Designing a minibinder against rubrerythrin

The target is rubrerythrin from Thermotogaceae.

Target sequence: MMSLSDLLSIALQIESTGYGFYTNLASMQTNEKLKNFFAKLADQEREHQKIFKELIGKVEQKIGGLSSWIEEETVGYLKSLAEVSIFPSLEKMKQNLSMQEALDLAINVEKDSIIFYSELIPYAADEVETIKKIINEEKRHLLDLLSTNL

Starting binder sequence: MKKKKKKKKELKKILAFLRFFLRRELLNEFLDDLKKRSGSGESHKEEMKQLDEFFDEMDEFFEEIEKKLE

Predicted complex (target, then binder):
């Protein structure tokens, strides 16, 4: 059965991959400022993982007014969008990349996550502010990454 | 009647697809322009405001288009 929890699971996958990606980038830094920067991004991605996991649980238990109703066709379309635009980037994040390639990839994933998470807002019910907070944190990641010099 | 309703539903799916990729392309252009204007790293306060306004404007634009498909 396709539902809101399927879309939240995609969001969880994005955050889980991002957590591992930023953790690895932090471990590769000899510059303490860059190390702390990537570690902070990883910490926030881990917090987002916990939030999406909690929301999945609420949807599956029908708790907190989260809508479990979403058209199966809409779920399929959004999954297809993630498969075309986001998942290839997530697979690249698991590869051996130069630092410039890693930074460019991170920027692309942050852009796509903002757009994808925005598609969840109509279905979020009383968790709209929770998702908006995550979106705002991803916007800050995007701006920080864009201002990062290697 | 039923065929027209199915055609309208298919159009909304195509619009949603285009919305995603058009927002991505417009965001890319906006960020390129923002990067040219940004000098040194401040707190990003003004840049966050401009980014929020950009997303608000895109939301209004696509809401207007989707409203006209009624």
């Amino acid at each position: 059965m396709m539902s809101l929890s399927d879309l939240l699971s995609i969001a969880l996958q994005i955050e889980s991959t991002g957590y591992g990606f930023y953790t690895n980038l932090a471990s590769m830094q000899t510059n303490e400022k860059l190390k702390n920067f990537f570690a902070k991004l990883a910490d926030q991605e881990r917090e987002h993982q916990k939030i999406f996991k909690e929301l999945i649980g609420k949807v599956e238990q029908k708790i907190g007014g989260l809508s479990s109703w979403i058209e199966e066709e809409t779920v399929g379309y959004l999954k297809s969008l993630a498969e075309v635009s986001i998942f290839p980037s997530l697979e690249k994040m698991k590869q051996n990349l130069s630092m410039q390639e890693a930074l460019d990839l991170a920027i692309n994933v942050e852009k796509d996550s903002i757009i994808f998470y925005s598609e969840l807002i109509p279905y979020a019910a009383d968790e709209v502010e929770t998702i908006k907070k995550i979106i705002n944190e991803e916007k800050r990641h995007l701006l920080d990454l864009l201002s990062t010099n290697l | 009647m039923k065929k027209k309703k199915k055609k309208k539903k298919e159009l909304k799916k195509i619009l949603a697809f285009l919305r995603f990729f058009l927002r991505r392309e417009l965001l890319n252009e906006f960020l390129d322009d923002l990067k040219k204007r940004s000098g040194s790293g401040e707190s990003h306060k003004e840049e966050m405001k401009q980014l929020d306004e950009f997303f608000d404007e895109m939301d209004e634009f696509f809401e207007e288009i989707e409203k006209k498909l009624e």

Every structure and every change in binding described here comes from computation, not from experiment.

With the starting binder as the template, what does A16Q+F17V+K35E+F55Y do?

Result: Predicted affinity decreases sharply. In the binder's first helix, Q16 adds a hydrogen bond to the backbone of target E73, but the smaller V17 no longer reaches target L81, and binder F21 loses that leucine too. E35 stays peripheral, and Y55, in the second helix, keeps the phenylalanine's contacts with target I114 and K139. Lost hydrophobic packing may contribute, though no single mutation can be blamed.

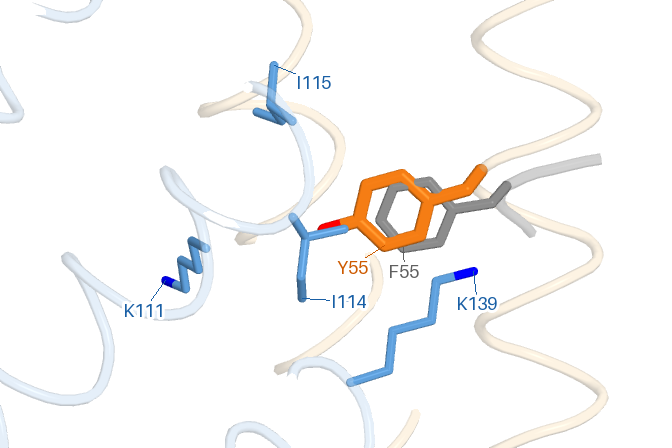
F55Y beside target K111, I114, I115 and K139, with the old side chain gray, the new one orange and target residues blue. Only one of the repeated predictions is pictured each time, with dashes for its possible hydrogen bonds; some don't hold up in repeat predictions, and the text doesn't count them.

How does F17L+R24L+K35Y+F55W compare with the template?

Result: It scores far below. Binder W55 adds packing on target I115 and S118 and a hydrogen bond to the serine, while Y35 remains marginal. However, L17 loses target L81, and L24, though packed against target K111 and I115, cannot form the arginine's salt bridge with target D112. These losses plausibly outweigh the additions.

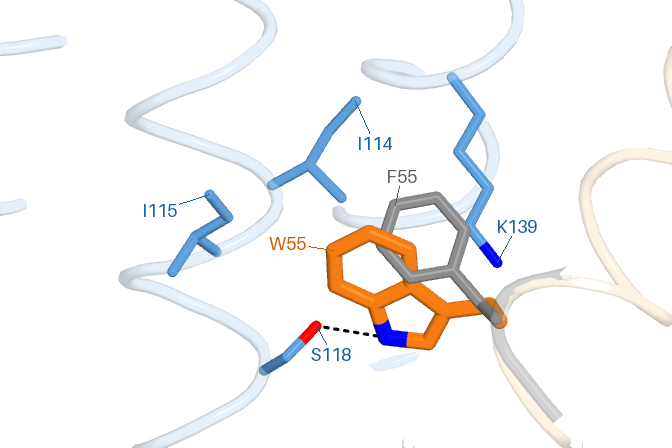
F55W with target I114, I115, S118 and K139.

What happens with M48W, in the binder's second helix?

Result: The modelled interface deteriorates. Tryptophan touches the same target residues as methionine, K139, R140 and L143, while nearby binder H44 loses its contacts with target L143 and D144. A flexible methionine may fit among these long side chains more easily than a rigid double ring.

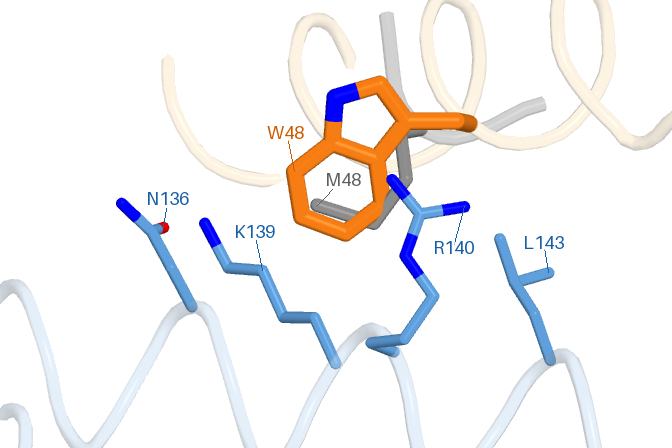
M48W with target N136, K139, R140 and L143.

How does N28Y, in the first helix, affect the template?

Result: The mutation is computed to be unfavorable. Binder N28 hydrogen-bonds to target K111, whereas tyrosine only grazes it. The short amide seems better placed to meet the lysine than a hydroxyl at the end of a large ring.

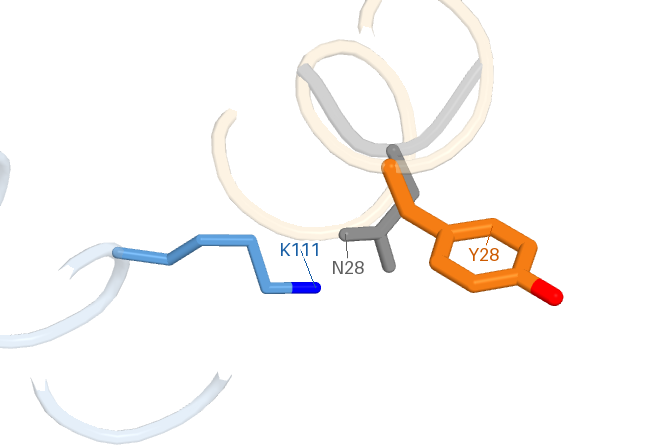
N28Y beside target K111.

What does K9R do near the start of the binder?

Result: Predicted affinity is essentially unchanged. Arginine keeps the lysine's salt bridge with target E73, although it does not retain the packing against that residue. Either positive side chain appears to serve, and the template stays as it is.

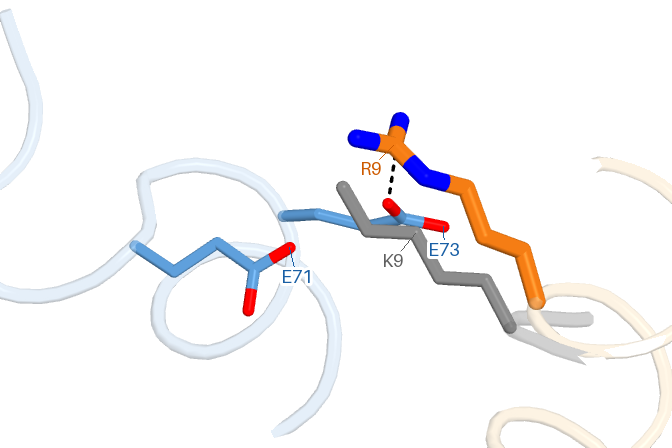
K9R with target E71 and E73.

What is the effect of R24Y on its own?

Result: The design scores below the template. Tyrosine still rests on target I115 but gives up the salt bridge to target D112. Elsewhere, binder K9, F17 and F20 lose contacts with target E73, L81 and S85, respectively. Arginine probably suits this site because it offers both a hydrocarbon stem for the isoleucine and a charge for the aspartate.

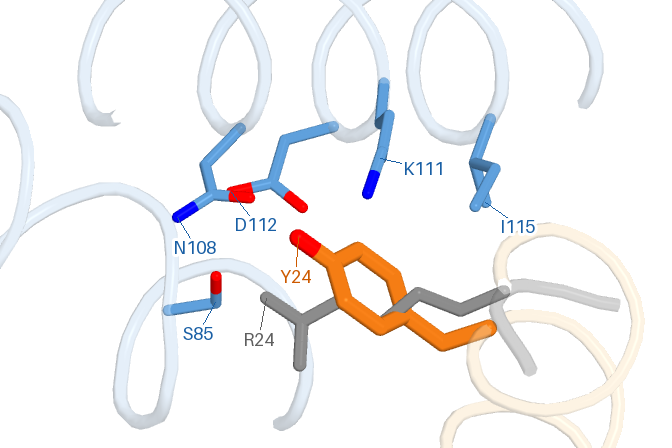
R24Y among target S85, N108, K111, D112 and I115.

How does the binder respond to L27F, one helical turn further on?

Result: Predicted affinity decreases. Binder L27 packs against target K111, and phenylalanine extends that contact to target I114, I115 and L142. Such hydrophobic neighbors would ordinarily suit an aromatic ring, so the contacts do not explain the outcome. Touching more of the target does not guarantee a better fit.

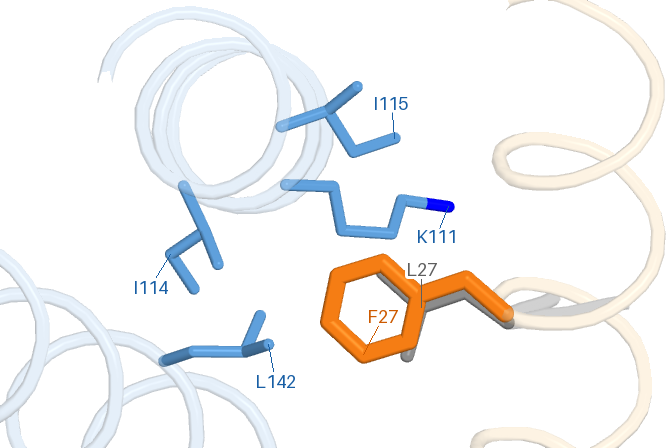
L27F with target K111, I114, I115 and L142.

What follows from F17L+F20N+F21K+L27M?

Result: The modelled interface deteriorates greatly, and the binder shifts on the target. All three replaced phenylalanines pack on target L81 in the template. Now L17 only brushes target S80, K21 has no stable partner, and N20 trades target S85 and I115 for Y77 while keeping L81. Binder M27 adds target I115. Stripping the aromatic cluster from a hydrophobic patch is a likely cause, though the mutations are not separated.

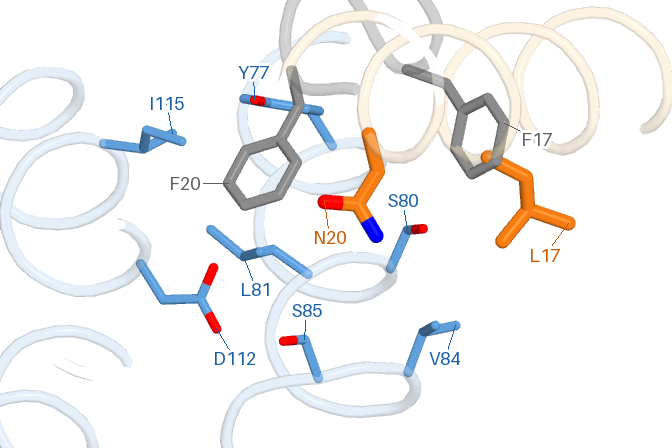
F20N and F17L with target Y77, S80, L81, V84, S85, D112 and I115.

What does E47L do in the second helix?

Result: It is computed to be unfavorable. Both glutamate and leucine pack against target L143, so the more hydrophobic side chain finds no new partner. Binder H44 exchanges packing on target D144 for R140, but the contacts offer no clear reason for the decline.

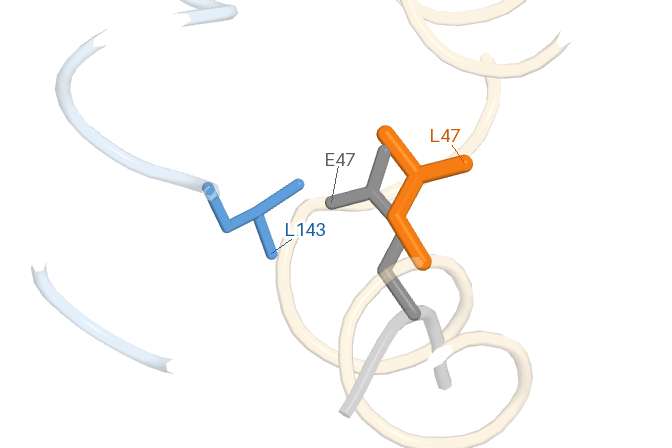
E47L beside target L143.

Where does L51F rank against the template?

Result: It scores below. Phenylalanine retains the leucine's contacts with target K139 and L143 and adds target L142, while binder H44 stops packing on target D144. As at binder position 27, a ring reaches further without helping, and the contacts leave the reason unclear.

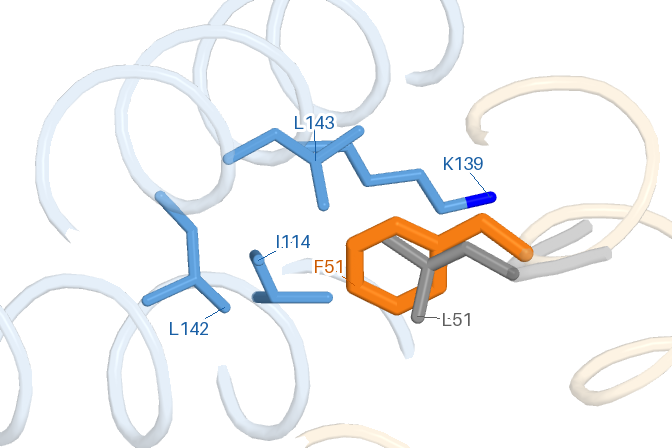
L51F with target I114, K139, L142 and L143.

What happens when that mutation is part of F20P+F21W+R24K+L51F?

Result: Predicted affinity stays about level, so the template is retained. Binder P20 keeps target L81 and gains Y77, but loses S85 and I115. Next to it, W21 spreads over target L81, V84 and S85 and hydrogen-bonds to S80. Binder K24 preserves the salt bridge with target D112 and adds hydrogen bonds to S85 and N108. These gains may offset the lost ring at position 20, proline's tendency to disturb helices, and F51, which again reaches target L142.

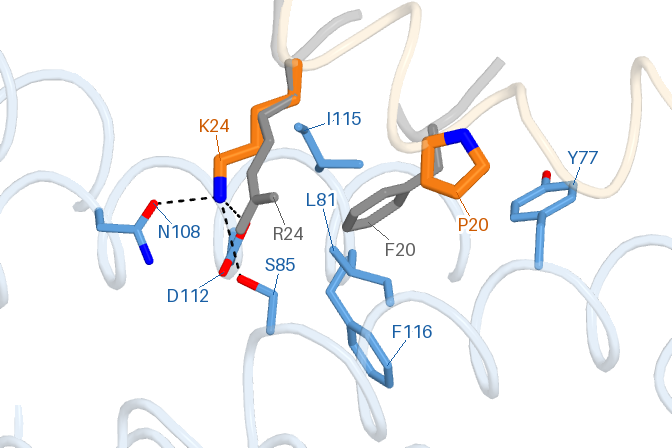
R24K and F20P with target Y77, L81, S85, N108, D112, I115 and F116.

What does shortening a first-helix side chain with R23S do?

Result: The mutation is computed to be roughly neutral and is not kept. Serine loses the salt bridge to target E119 and most of the contact with target I115. Binder R19 also pairs with that glutamate, which may make R23 dispensable here.

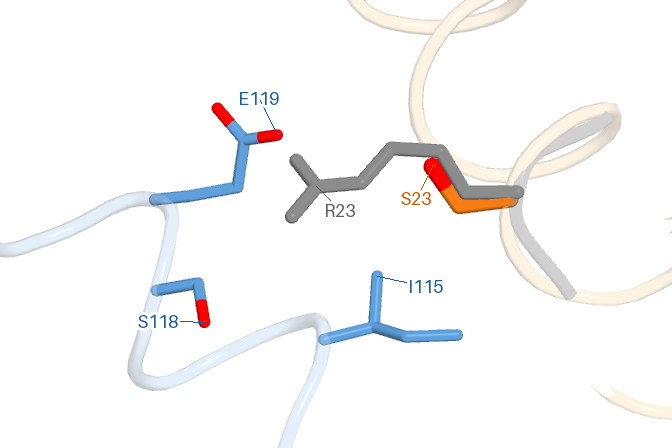
R23S with target I115, S118 and E119.

How does K9R+K12E+A16I+F20W fare?

Result: Predicted affinity increases, and this design becomes the template. Binder W20 keeps the phenylalanine's contacts with target L81, S85 and I115, extends to L78, A82, I86 and F116, and hydrogen-bonds to S85. A large ring with a hydrogen-bond donor seems well matched to this mostly hydrophobic pocket and its serine.

Binder E12 hydrogen-bonds to target T74, where lysine had no steady partner. I16 rests on target Y77 as alanine did, and R9 keeps the salt bridge to target E73 while also touching E71. Binder F17 loses target L81, so that contact is evidently not essential. W20 shows the broadest change, but the credit belongs to the set; only K9R has been tried alone, with little effect.

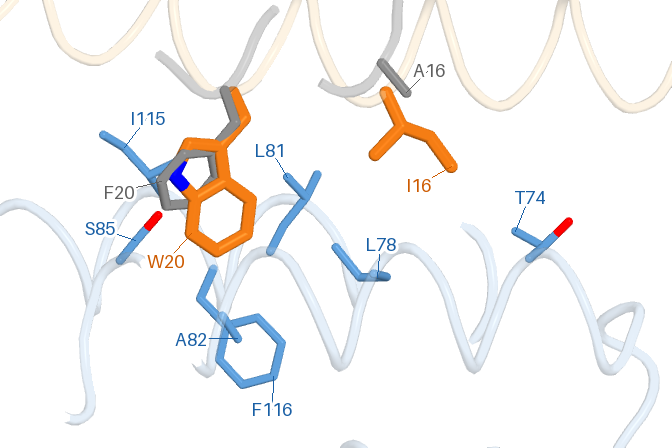
F20W and A16I with target T74, L78, L81, A82, S85, I115 and F116.

On this template, what is the effect of H44A?

Result: The modelled interface improves, and the mutation is carried forward. In the second helix, H44 packs on target L143 and D144 and hydrogen-bonds to D144, S147 and the backbone of L143. Alanine makes no lasting contact, so the contacts do not explain the gain. Its preference for helices might help, or the histidine's bonds may not repay the cost of displacing water.

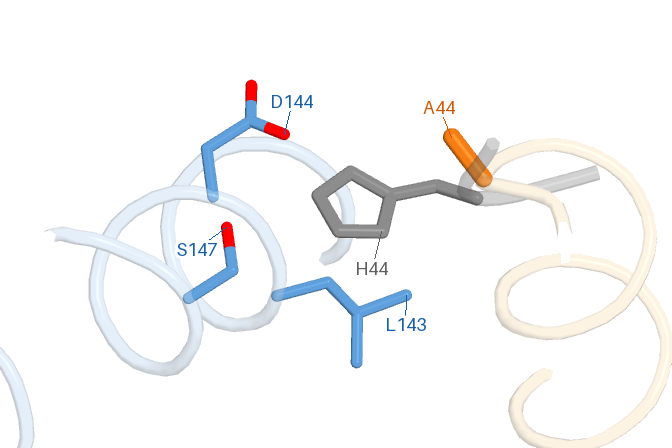
H44A with target L143, D144 and S147.

What does R19L+R23K+R24P+L34Q do to the template that now carries A44?

Result: It scores far below, and no reliable bound arrangement emerges. In the template, binder R19 and R23 pair with target E119 and R24 with target D112, while L34 is peripheral. Only the lysine preserves a charge, and proline enters the contacting helix. Weaker charge pairing and a distorted helix are plausible causes, but the new contacts are unknown.

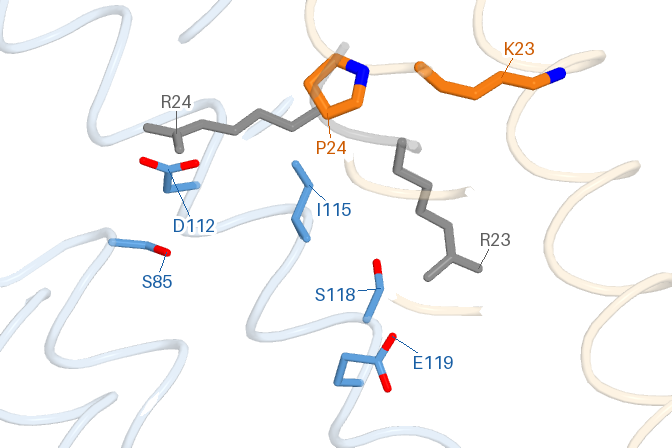
R24P and R23K, laid onto the template's pose, with target S85, D112, I115, S118 and E119.

What is the outcome of E10Q+F21Y+R24I+L34V?

Result: Predicted affinity decreases steeply. Binder Q10 removes a negative charge near target E73, although binder E12 now lies near the like-charged target E71. V34 remains marginal. Y21 keeps target L81 and hydrogen-bonds to target S85, while binder W20 loses its own bond to that serine. I24 packs on target K111 and I115 but cannot pair with D112. The lost salt bridge and displaced hydrogen bond are both suspects.

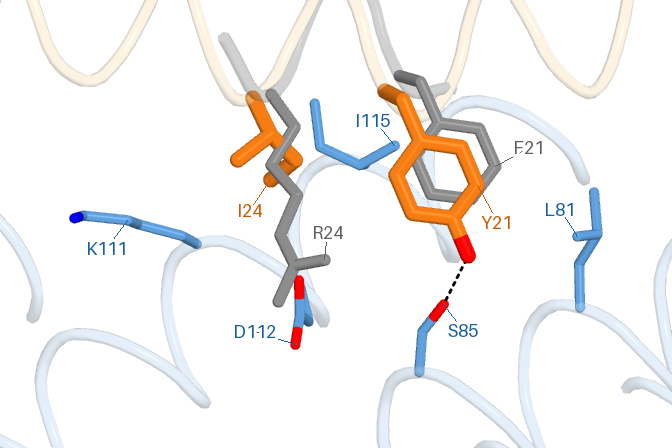
R24I and F21Y with target L81, S85, K111, D112 and I115.

How does W20Y+R23A+L51I+F55Y compare?

Result: The combination is computed to be strongly unfavorable, and the binder's placement is too uncertain to assign contacts. It shrinks the ring lying among target L81, A82, S85 and F116, removes an arginine paired with target E119, and alters two binder residues that pack on target K139. Since R23S was tolerated earlier, the other mutations look more suspect, but none is isolated.

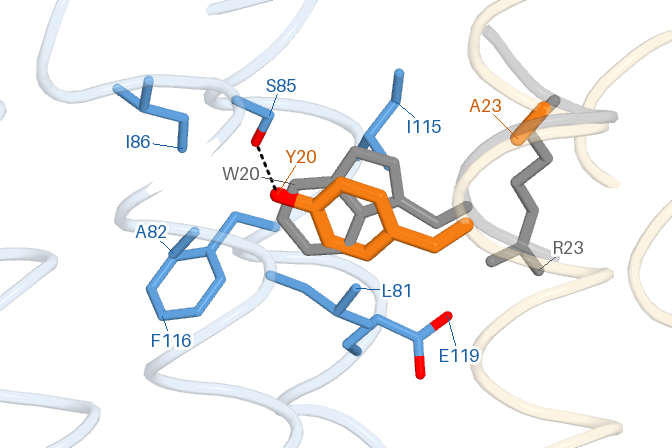
W20Y and R23A with target L81, A82, S85, I86, I115, F116 and E119.

What happens with D52N, in the second helix?

Result: The design scores about level with the template and is not adopted. The aspartate's salt bridge to target K139 becomes a hydrogen bond from asparagine. A polar partner for this lysine appears sufficient, with or without a charge.

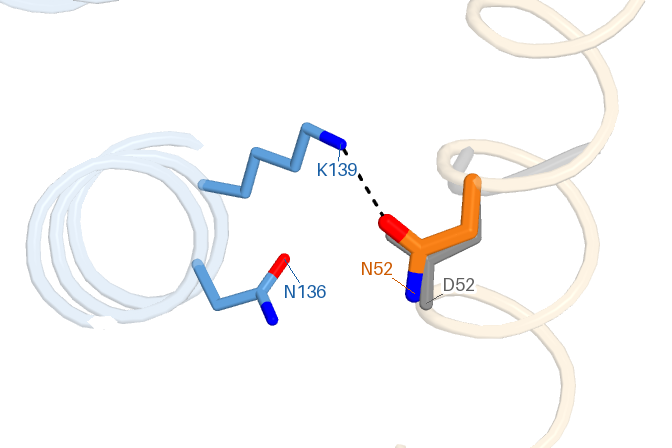
D52N with target N136 and K139.

What does A44I do?

Result: Predicted affinity hardly changes, and the template keeps alanine. Isoleucine packs against target R140 and L143, where alanine has no steady contact. That a larger residue is tolerated suggests histidine's disadvantage is not simply its bulk, and that packing here adds little.

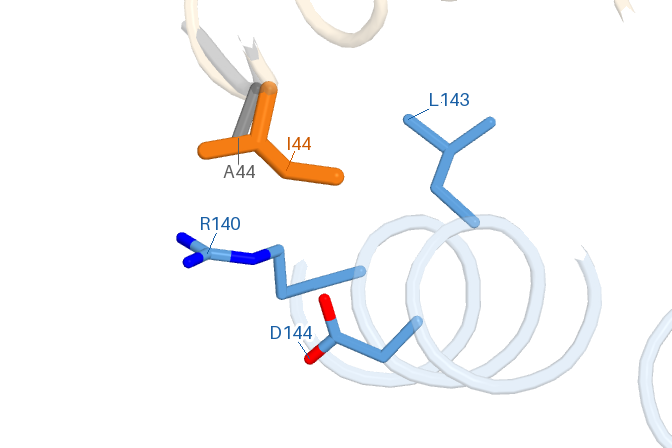
A44I with target R140, L143 and D144.

The best design overall is K9R+K12E+A16I+F20W+H44A. It scores far above the starting binder, and its interface is predicted with confidence.

Final binder sequence: MKKKKKKKRELEKILIFLRWFLRRELLNEFLDDLKKRSGSGESAKEEMKQLDEFFDEMDEFFEEIEKKLE

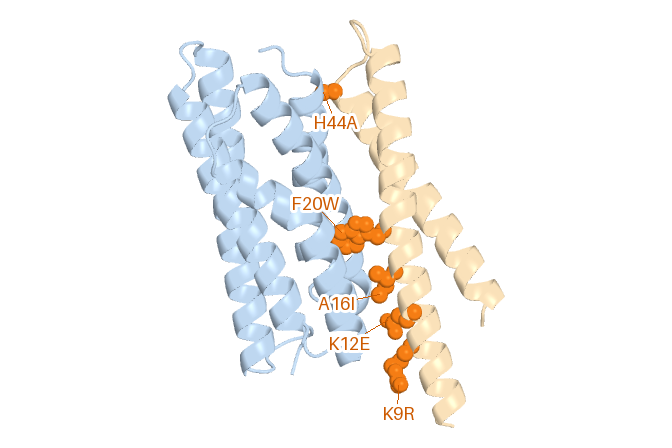
The final complex, with the target pale blue, the binder pale orange and side chains that differ from the start as orange spheres.

Against this target, the predictions favor a first helix with an aromatic center and charged flanks. Binder W20 lies among target L81, A82, I115 and F116 and hydrogen-bonds to S85, supported by F21 on target L81 and by I16 and F17 on target Y77. Binder R9 pairs with target E73, and E12 meets target T74. The evidence for W20, I16 and E12 is joint. Binder position 24 appears to want a long, positive side chain for target D112, since every design with an uncharged residue there scores lower. Binder R19 and R23 share target E119, and R23 can be spared when R19 remains.

Further along, the predictions favor the small polar N28 beside target K111, and flexible aliphatic residues at binder positions 27, 48 and 51 against target K111, K139 and L143. Binder F55 covers target I114, though it is never varied alone. Position 52 accepts aspartate or asparagine opposite target K139, and position 44 does better with alanine or isoleucine than with histidine. The changes to avoid are removing the aromatic cluster wholesale, losing the charge at 24, replacing E47 with leucine, and introducing aromatic rings at 27, 28, 48 or 51 merely to touch more of the target.